The target is a cyclophilin TM1367-like domain-containing protein from Euryarchaeota.

Target sequence: MRRRRRSPSGGGSRSGAARVATEAAENVVSITLDEAAAPRSVTIFREVTGLKHHAVGKMPLVFRFEDVSLFKPKIGKGVGIIPENTPTGEVPAFTLAMTNDSRRGAGMVGIRETPNAEFGPTAEPLTGTNVIGKVLDAGSLAKMREGTTVYVREVK

Starting nanobody, numbered sequentially along the chain: QVQLQESGGGLVQAGGSLRLSCAASGITGKVRYVAWYRQTPGKQRERIAIILGDFMDSYVDSVKGRFTISRDDAKNTMYLQMNSLIPEDTAVYYCNLETEKDGIYENFWGRGTQVTVSS

Co-folded model of the target and the binder:
């Protein structure tokens, strides 16, 4: 499969190559968590993925957009995600991040495969982005189908 | 066969408002996301607002709080409400959407509409 973005041409026409969604086997994403920089967000992340009590956590892959993978773990009622460790410049590739309460829909987890100076790995502006860690090995994440559960392991 | 047509651009004084519309026809399948981009001469086109599926919307910081993206699925139309306009908002504005049907994704662009904000 080949994905291609095309500059707008000024006409109401199809602008990019079609792409085909693919299926992949189970995938385990290996991560590190930056508890010193984002203690509250990391605590929430471990709880909602199950990493607090299990060697392997999980999070549903809900959307793929460009090189961003978005996950929506279940967050308990009334849990706030205040801004924490928000980036002030370019976010490196494979940064693990969580959306914060500066907007509706906090608690979305994101991974982006390339660096970006305007948006965090959650496709939010930098101010809505809490950097919580980094991805050491994404495995087959790029091949995973939306709607599947992705597994996550913290490497210490 | 999918066609996107922007409307609502024009000349406006700084501090004013405009509402852009993007009418879509020929859509088959599910709309995955809708977005607005803008481009000034000599610069790359930038995405300024997007609705991802039915669960989140996102804005670049330069328009957050002033612009609102929305969609009316019954009319197959998306909108950009632009308030508190400043001369730096002067650009050609493009609508963009992506569809999915039977595992096939397709991406479409409108022709663009000029917005000019005078000081």
């Amino acid at each position: 499969m080949r994905r291609r973005r095309r500059s707008p041409s000024g006409g109401g026409s199809r602008s990019g190559a079609a792409r085909v969604a693919t299926e992949a086997a189970e995938n385990v994403v290996s991560i590190t968590l930056d508890e010193a920089a984002a203690p509250r967000s990391v605590t929430i992340f471990r709880e909602v993925t199950g990493l607090k009590h299990h060697a392997v956590g999980k999070m549903p892959l809900v959307f793929r957009f460009e090189d961003v993978s978005l996950f929506k773990p279940k967050i308990g009622k009334g849990v706030g995600i205040i801004p924490e460790n928000t980036p002030t410049g370019e976010v490196p590739a494979f940064t693990l991040a969580m959306t914060n309460d500066s907007r509706r829909g906090a608690g979305m987890v994101g991974i982006r495969e390339t660096p970006n100076a305007e948006f965090g790995p959650t496709a939010e502006p930098l101010t809505g982005t809490n950097v919580i860690g980094k991805v050491l090995d994404a495995g087959s994440l790029a091949k995973m189908r939306e709607g599947t559960t992705v597994y996550v392991r913290e490497v210490k | 066969q999918v066609q996107l047509q922007e409307s609502g651009g024009g000349l406006v004084q700084a501090g004013g408002s405009l509402r852009l519309s993007c009418a879509a026809s020929g859509i088959t399948g599910k709309v995955r996301y809708v977005a607005w981009y803008r481009q000034t001469p000599g610069k790359q086109r930038e995405r300024i607002a997007i609705i991802l599926g039915d669960f989140m919307d996102s804005y670049v910081d330069s328009v957050k709080g002033r612009f609102t993206i929305s969609r009316d699925d019954a009319k197959n139309t998306m909108y950009l409400q632009m308030n508190s306009l400043i001369p730096e908002d002067t650009a050609v504005y493009y609508c963009n959407l992506e569809t999915e049907k039977d595992g096939i994704y397709e991406n479409f662009w409108g022709r663009g509409t000029q917005v000019t904000v005078s000081s």

All structures and binding outcomes here were computed, and none was checked by experiment.

## Mutant 1: Y33M

The short version for Y33M: likely worse binding. Tyr33 in the binder's CDR1 had packed against target Phe65, and with methionine no reliable pose emerged. A flexible chain may have supported that ring less well. The starting design remained the current lead.

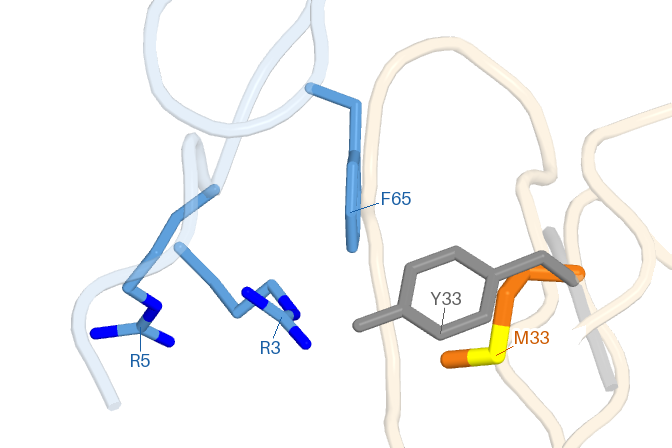
Y33M with target Arg3, Arg5 and Phe65, showing the old side chain in gray, the new in orange and target residues in blue. Here and below, any dashes link polar atoms that lie close in one sampled model; the description keeps to bonds found in a majority of the models.

## Mutant 2: F55G

F55G appeared to impair predicted binding. Phe55 in CDR2 had covered target Val62, Phe63 and Met108, whereas the glycine mutant could not be placed confidently. Removing the side chain probably left this hydrophobic patch bare. The mutation was dropped.

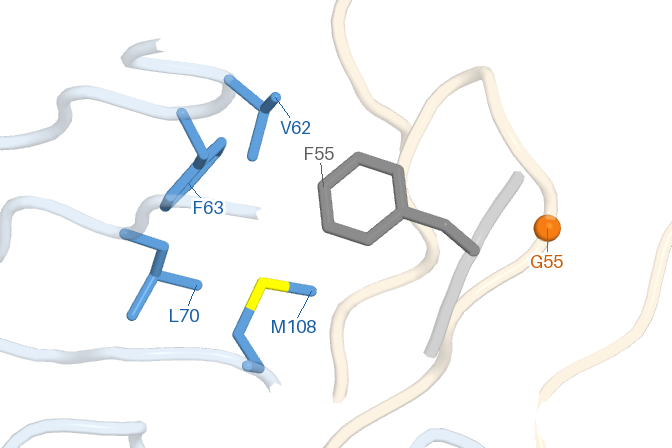
F55G with target Val62, Phe63, Leu70 and Met108.

## Mutant 3: I104V+Y105R

With I104V+Y105R in the binder's CDR3, predicted affinity rose. Ile104 had only grazed target Ala18 and Arg19, and valine made no lasting contact. Tyr105 had lain against target Arg19 and Ala21, with a backbone hydrogen bond to Arg19; arginine instead formed a salt bridge with target Glu146.

The pose shifted, breaking the binder's Glu98 salt bridge to target Arg19 and its Gly103 backbone bond to target Ala21. Binder Arg32 escaped the like charge of Arg19, while binder Glu100 approached that of Glu146. Neither mutation was tested alone, and the pair became the current lead.

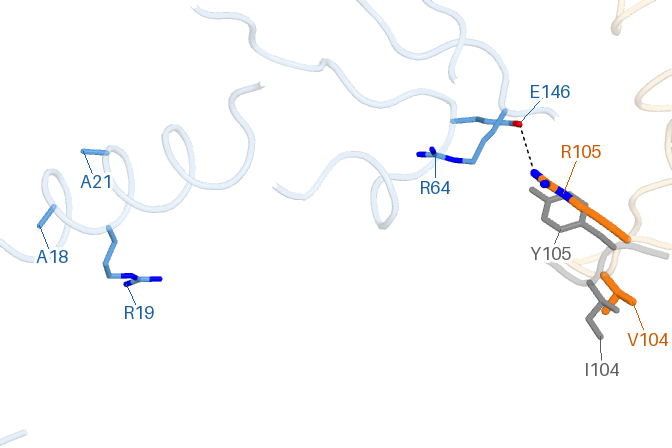
I104V+Y105R with target Ala18, Arg19, Ala21, Arg64 and Glu146.

## Mutant 4: G53D+D57E

The short version for G53D+D57E: likely much worse binding. In CDR2, Gly53 had brushed target Phe63, and Asp57 by now formed a salt bridge with target Arg104. The mutant had no dependable pose. Aspartate may have crowded the ring, or the longer glutamate may have misaligned the bridge. Neither was kept.

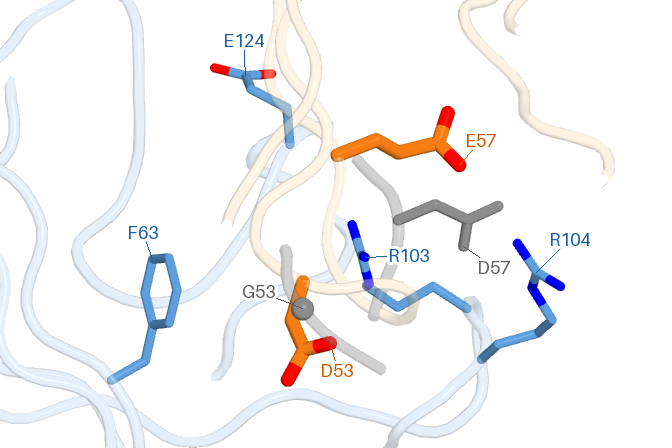
G53D+D57E with target Phe63, Arg103, Arg104 and Glu124.

## Mutant 5: F55V

F55V appeared to improve predicted binding. In the current lead, Phe55 touched target Val62 and Phe63; valine retained these and also reached Met108. Binder Asp61 gained contact with target Pro125, and the repulsion between binder Glu100 and target Glu146 disappeared. Together with F55G, this suggested that the patch needed a hydrophobic side chain, with a compact one fitting better. F55V was carried forward.

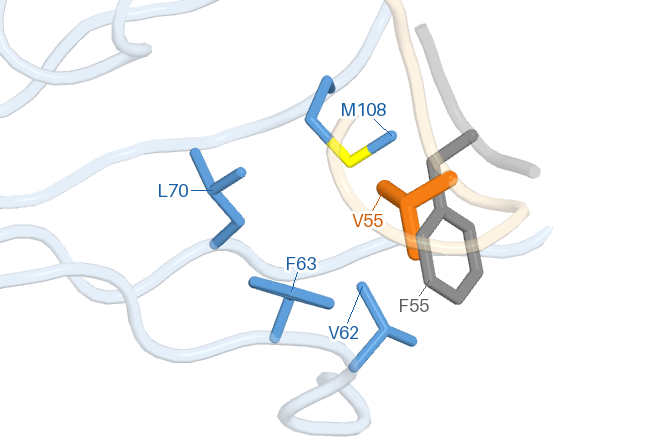
F55V with target Val62, Phe63, Leu70 and Met108.

## Mutant 6: Y33L+E100L

When Y33L+E100L went into the binder, predicted affinity rose. Leucine at 33 rested on target Phe65, as tyrosine had. In CDR3, Glu100 gave up a salt bridge to target Arg145, and its replacement found no regular partner.

Elsewhere, binder Ser58 gained a hydrogen bond to target Glu124, while target Arg103 engaged the binder's Tyr59 backbone and formed a salt bridge with its Asp61. Binder Arg47 and Ile50 lost contact with Phe65, and binder Arg105 left target Glu146. The new polar contacts may have outweighed the losses, though neither mutation could be credited alone. This became the current lead.

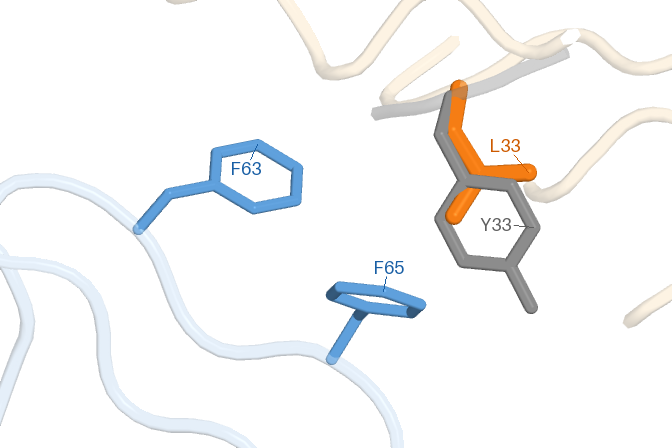
Y33L with target Phe63 and Phe65.

## Mutant 7: K30P

The short version for K30P: likely better binding. Neither lysine nor proline at this CDR1 position touched the target consistently, so contacts did not explain the gain. Proline may have stiffened the loop in a useful shape. K30P joined the current lead.

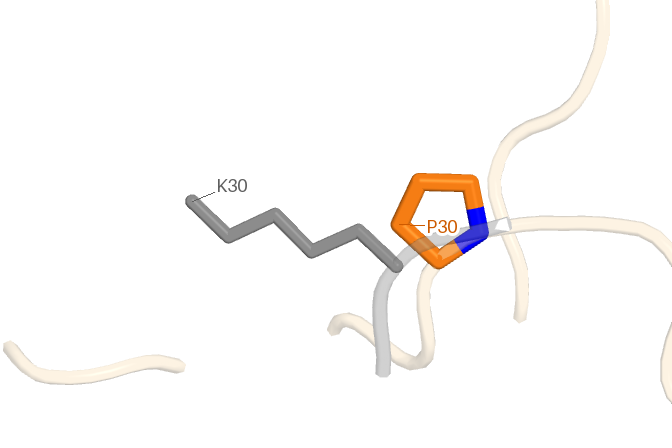
K30P, with no target residue near enough to draw.

## Mutant 8: R32N

R32N appeared to impair predicted binding severely. Arg32 in CDR1 had lain against target Phe63, hydrogen-bonded to the backbone of target Arg64 and formed a salt bridge with target Glu146. Asparagine yielded no reliable pose, probably because it lacked both reach and charge. Arg32 stayed.

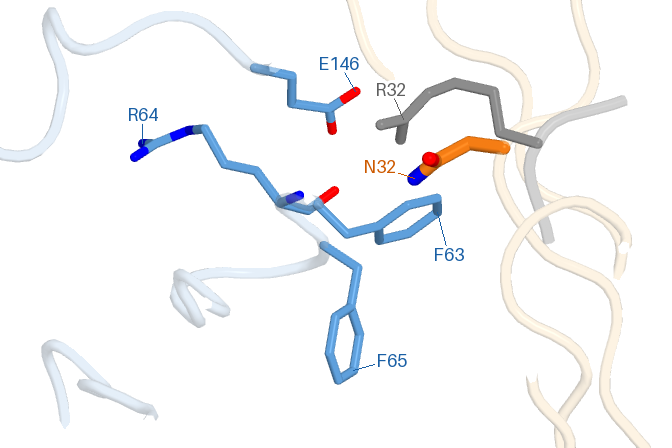
R32N overlaid on the current lead's pose, with target Phe63, Arg64, Phe65 and Glu146.

## Mutant 9: R105H

With R105H in the binder, predicted affinity fell sharply. By this stage, Arg105 hydrogen-bonded to the backbone of target Arg64 and Glu66. The histidine mutant could not be positioned with confidence; its shorter side chain presumably could not span that stretch of backbone. It was discarded.

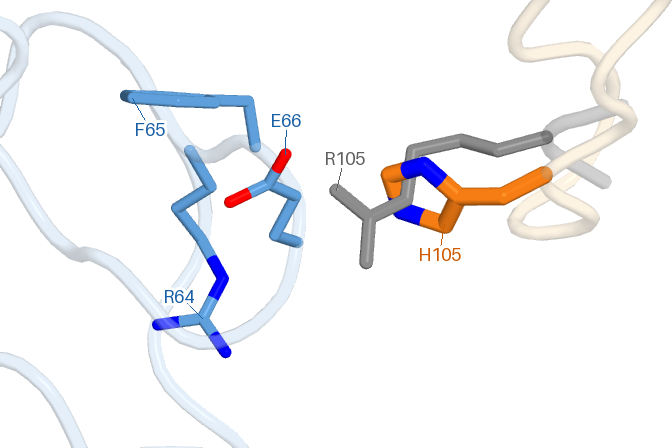
R105H overlaid on the current lead's pose, with target Arg64, Phe65 and Glu66.

## Mutant 10: R32L

The short version for R32L: likely much worse binding. No convincing pose was found. Leucine could in principle pack on target Phe63, but could not replace arginine's bonds to target Arg64 and Glu146. Alongside R32N, this suggested that neither a neutral polar group nor a hydrophobic one sufficed. The current lead stood.

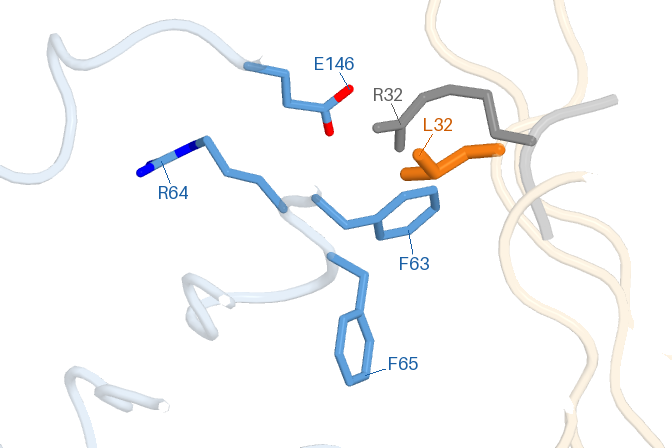
R32L overlaid on the current lead's pose, with target Phe63, Arg64, Phe65 and Glu146.

## Mutant 11: L33F+I50V

L33F+I50V appeared to weaken predicted binding greatly. Leu33 and CDR2's Ile50, which had regained its contact, both sat against target Phe65. Enlarging one and trimming the other left no trustworthy pose, perhaps by spoiling their joint fit around the ring. Either could have been responsible, and both were dropped.

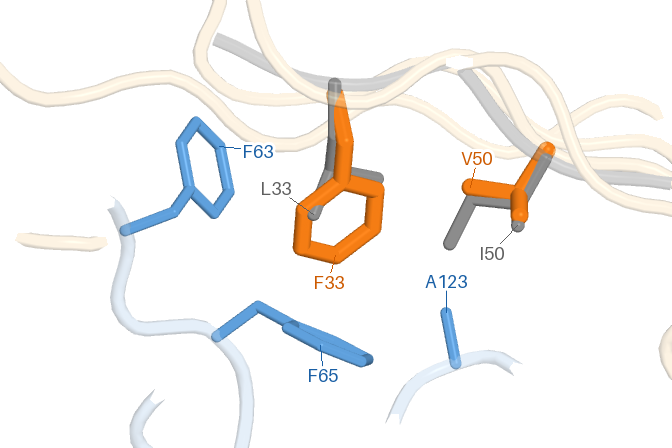
L33F+I50V overlaid on the current lead's pose, with target Phe63, Phe65 and Ala123.

## Mutant 12: D57N+R105G

When D57N+R105G went into the binder, predicted affinity dropped steeply. Asparagine removed the charge that had paired Asp57 with target Arg104, and glycine removed the side chain that had reached the backbone of target Arg64 and Glu66. The pose became uncertain, plausibly through either loss. Neither mutation was retained.

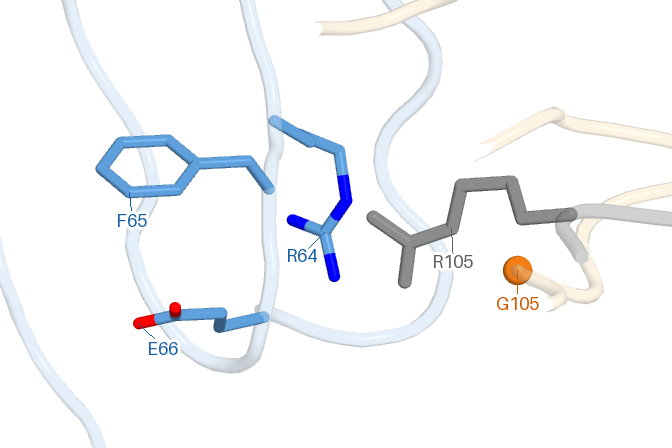
R105G overlaid on the current lead's pose, with target Arg64, Phe65 and Glu66.

## Mutant 13: G53M

The short version for G53M: likely much worse binding. Gly53 had made only glancing contact with target Phe63, yet methionine gave no reliable pose. There may have been no room for a side chain, or CDR2 may have needed glycine's backbone freedom; both readings also fitted G53D+D57E. Glycine stayed.

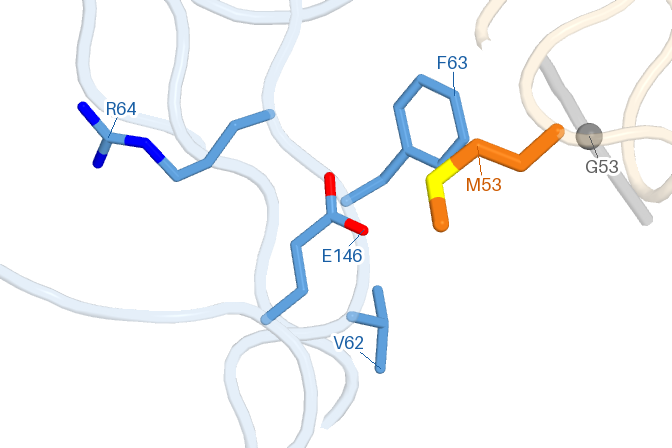
G53M overlaid on the current lead's pose, with target Val62, Phe63, Arg64 and Glu146.

## Mutant 14: L33Y+R105T

L33Y+R105T appeared to impair predicted binding heavily. It restored tyrosine where Leu33 met target Phe65 and removed the arginine bonded to the backbone of target Arg64 and Glu66. No confident placement resulted. Since earlier leads had tolerated Tyr33, the short threonine was the likelier cause, although this was not isolated. The pair was discarded.

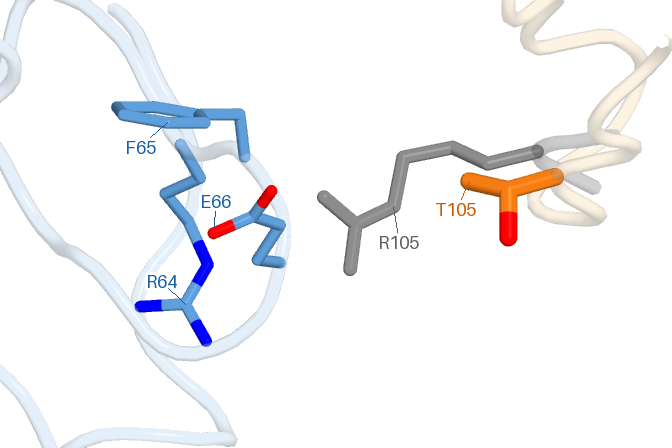
R105T overlaid on the current lead's pose, with target Arg64, Phe65 and Glu66.

## Mutant 15: L52F

With L52F in the binder, predicted affinity fell sharply. Leu52 in CDR2 had nestled against target Phe63 and Phe65, and phenylalanine produced no dependable pose. The rigid ring was probably too bulky for that space. Leu52 was kept.

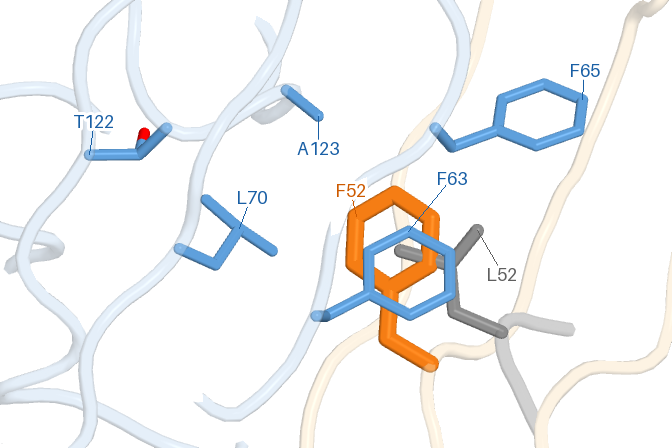
L52F with target Phe63, Phe65, Leu70, Thr122 and Ala123.

## Mutant 16: L52F+M56R

The short version for L52F+M56R: likely much worse binding. Besides disturbing Leu52 at target Phe63 and Phe65, it put a charge in place of CDR2's Met56, which had packed against target Met108, Ala123 and Glu124. The pose was again unresolved. L52F alone had been as damaging, so M56R offered no evident rescue and its own effect remained unknown. The current lead was unchanged.

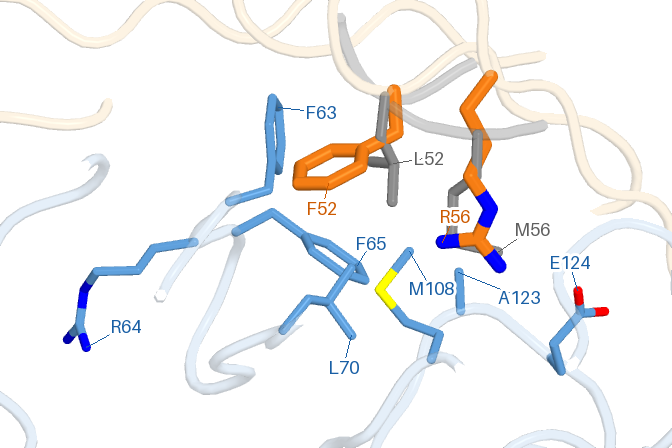
L52F+M56R overlaid on the current lead's pose, with target Phe63, Phe65, Met108, Ala123 and Glu124.

## The final design

Mutant 7 was the best overall, carrying K30P+Y33L+F55V+E100L+I104V+Y105R. It had a confidently modelled interface and was predicted to bind far better than the start.

Final sequence: QVQLQESGGGLVQAGGSLRLSCAASGITGPVRLVAWYRQTPGKQRERIAIILGDVMDSYVDSVKGRFTISRDDAKNTMYLQMNSLIPEDTAVYYCNLETLKDGVRENFWGRGTQVTVSS

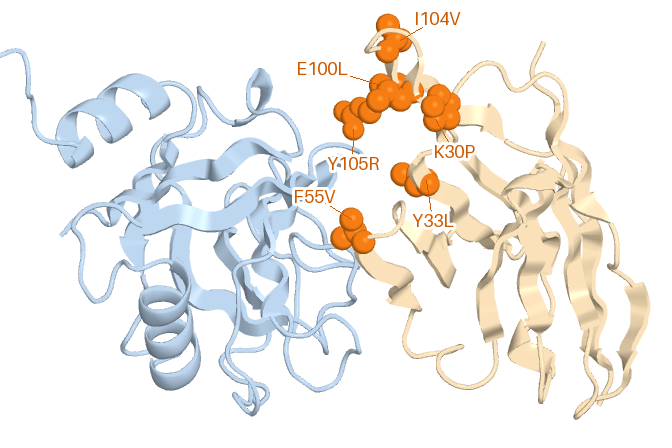
The final complex, with the target in pale blue, the binder in pale orange and side chains that differ from the start as orange spheres.

## What the target wants

The predictions favored aliphatic side chains over the target's Phe63, Phe65 and Met108, supplied by binder Leu33, Ile50, Leu52, Val55 and Met56. Beside this patch, they favored long, positively charged hydrogen-bond donors: binder Arg32 for target Glu146 and the Arg64 backbone, and binder Arg105 for the Arg64 and Glu66 backbone.

The best models also paired binder Asp57 and Asp61 with target Arg104 and Arg103, binder Arg47 with target Glu66, and binder Ser58 with target Glu124, though these were never tested singly. Away from direct contact, proline was preferred to lysine at binder position 30.

In the binder, the predictions argued against shorter or neutral replacements for Arg32 and Arg105, an aromatic ring at 52, a side chain at 53, methionine at 33 and glycine at 55.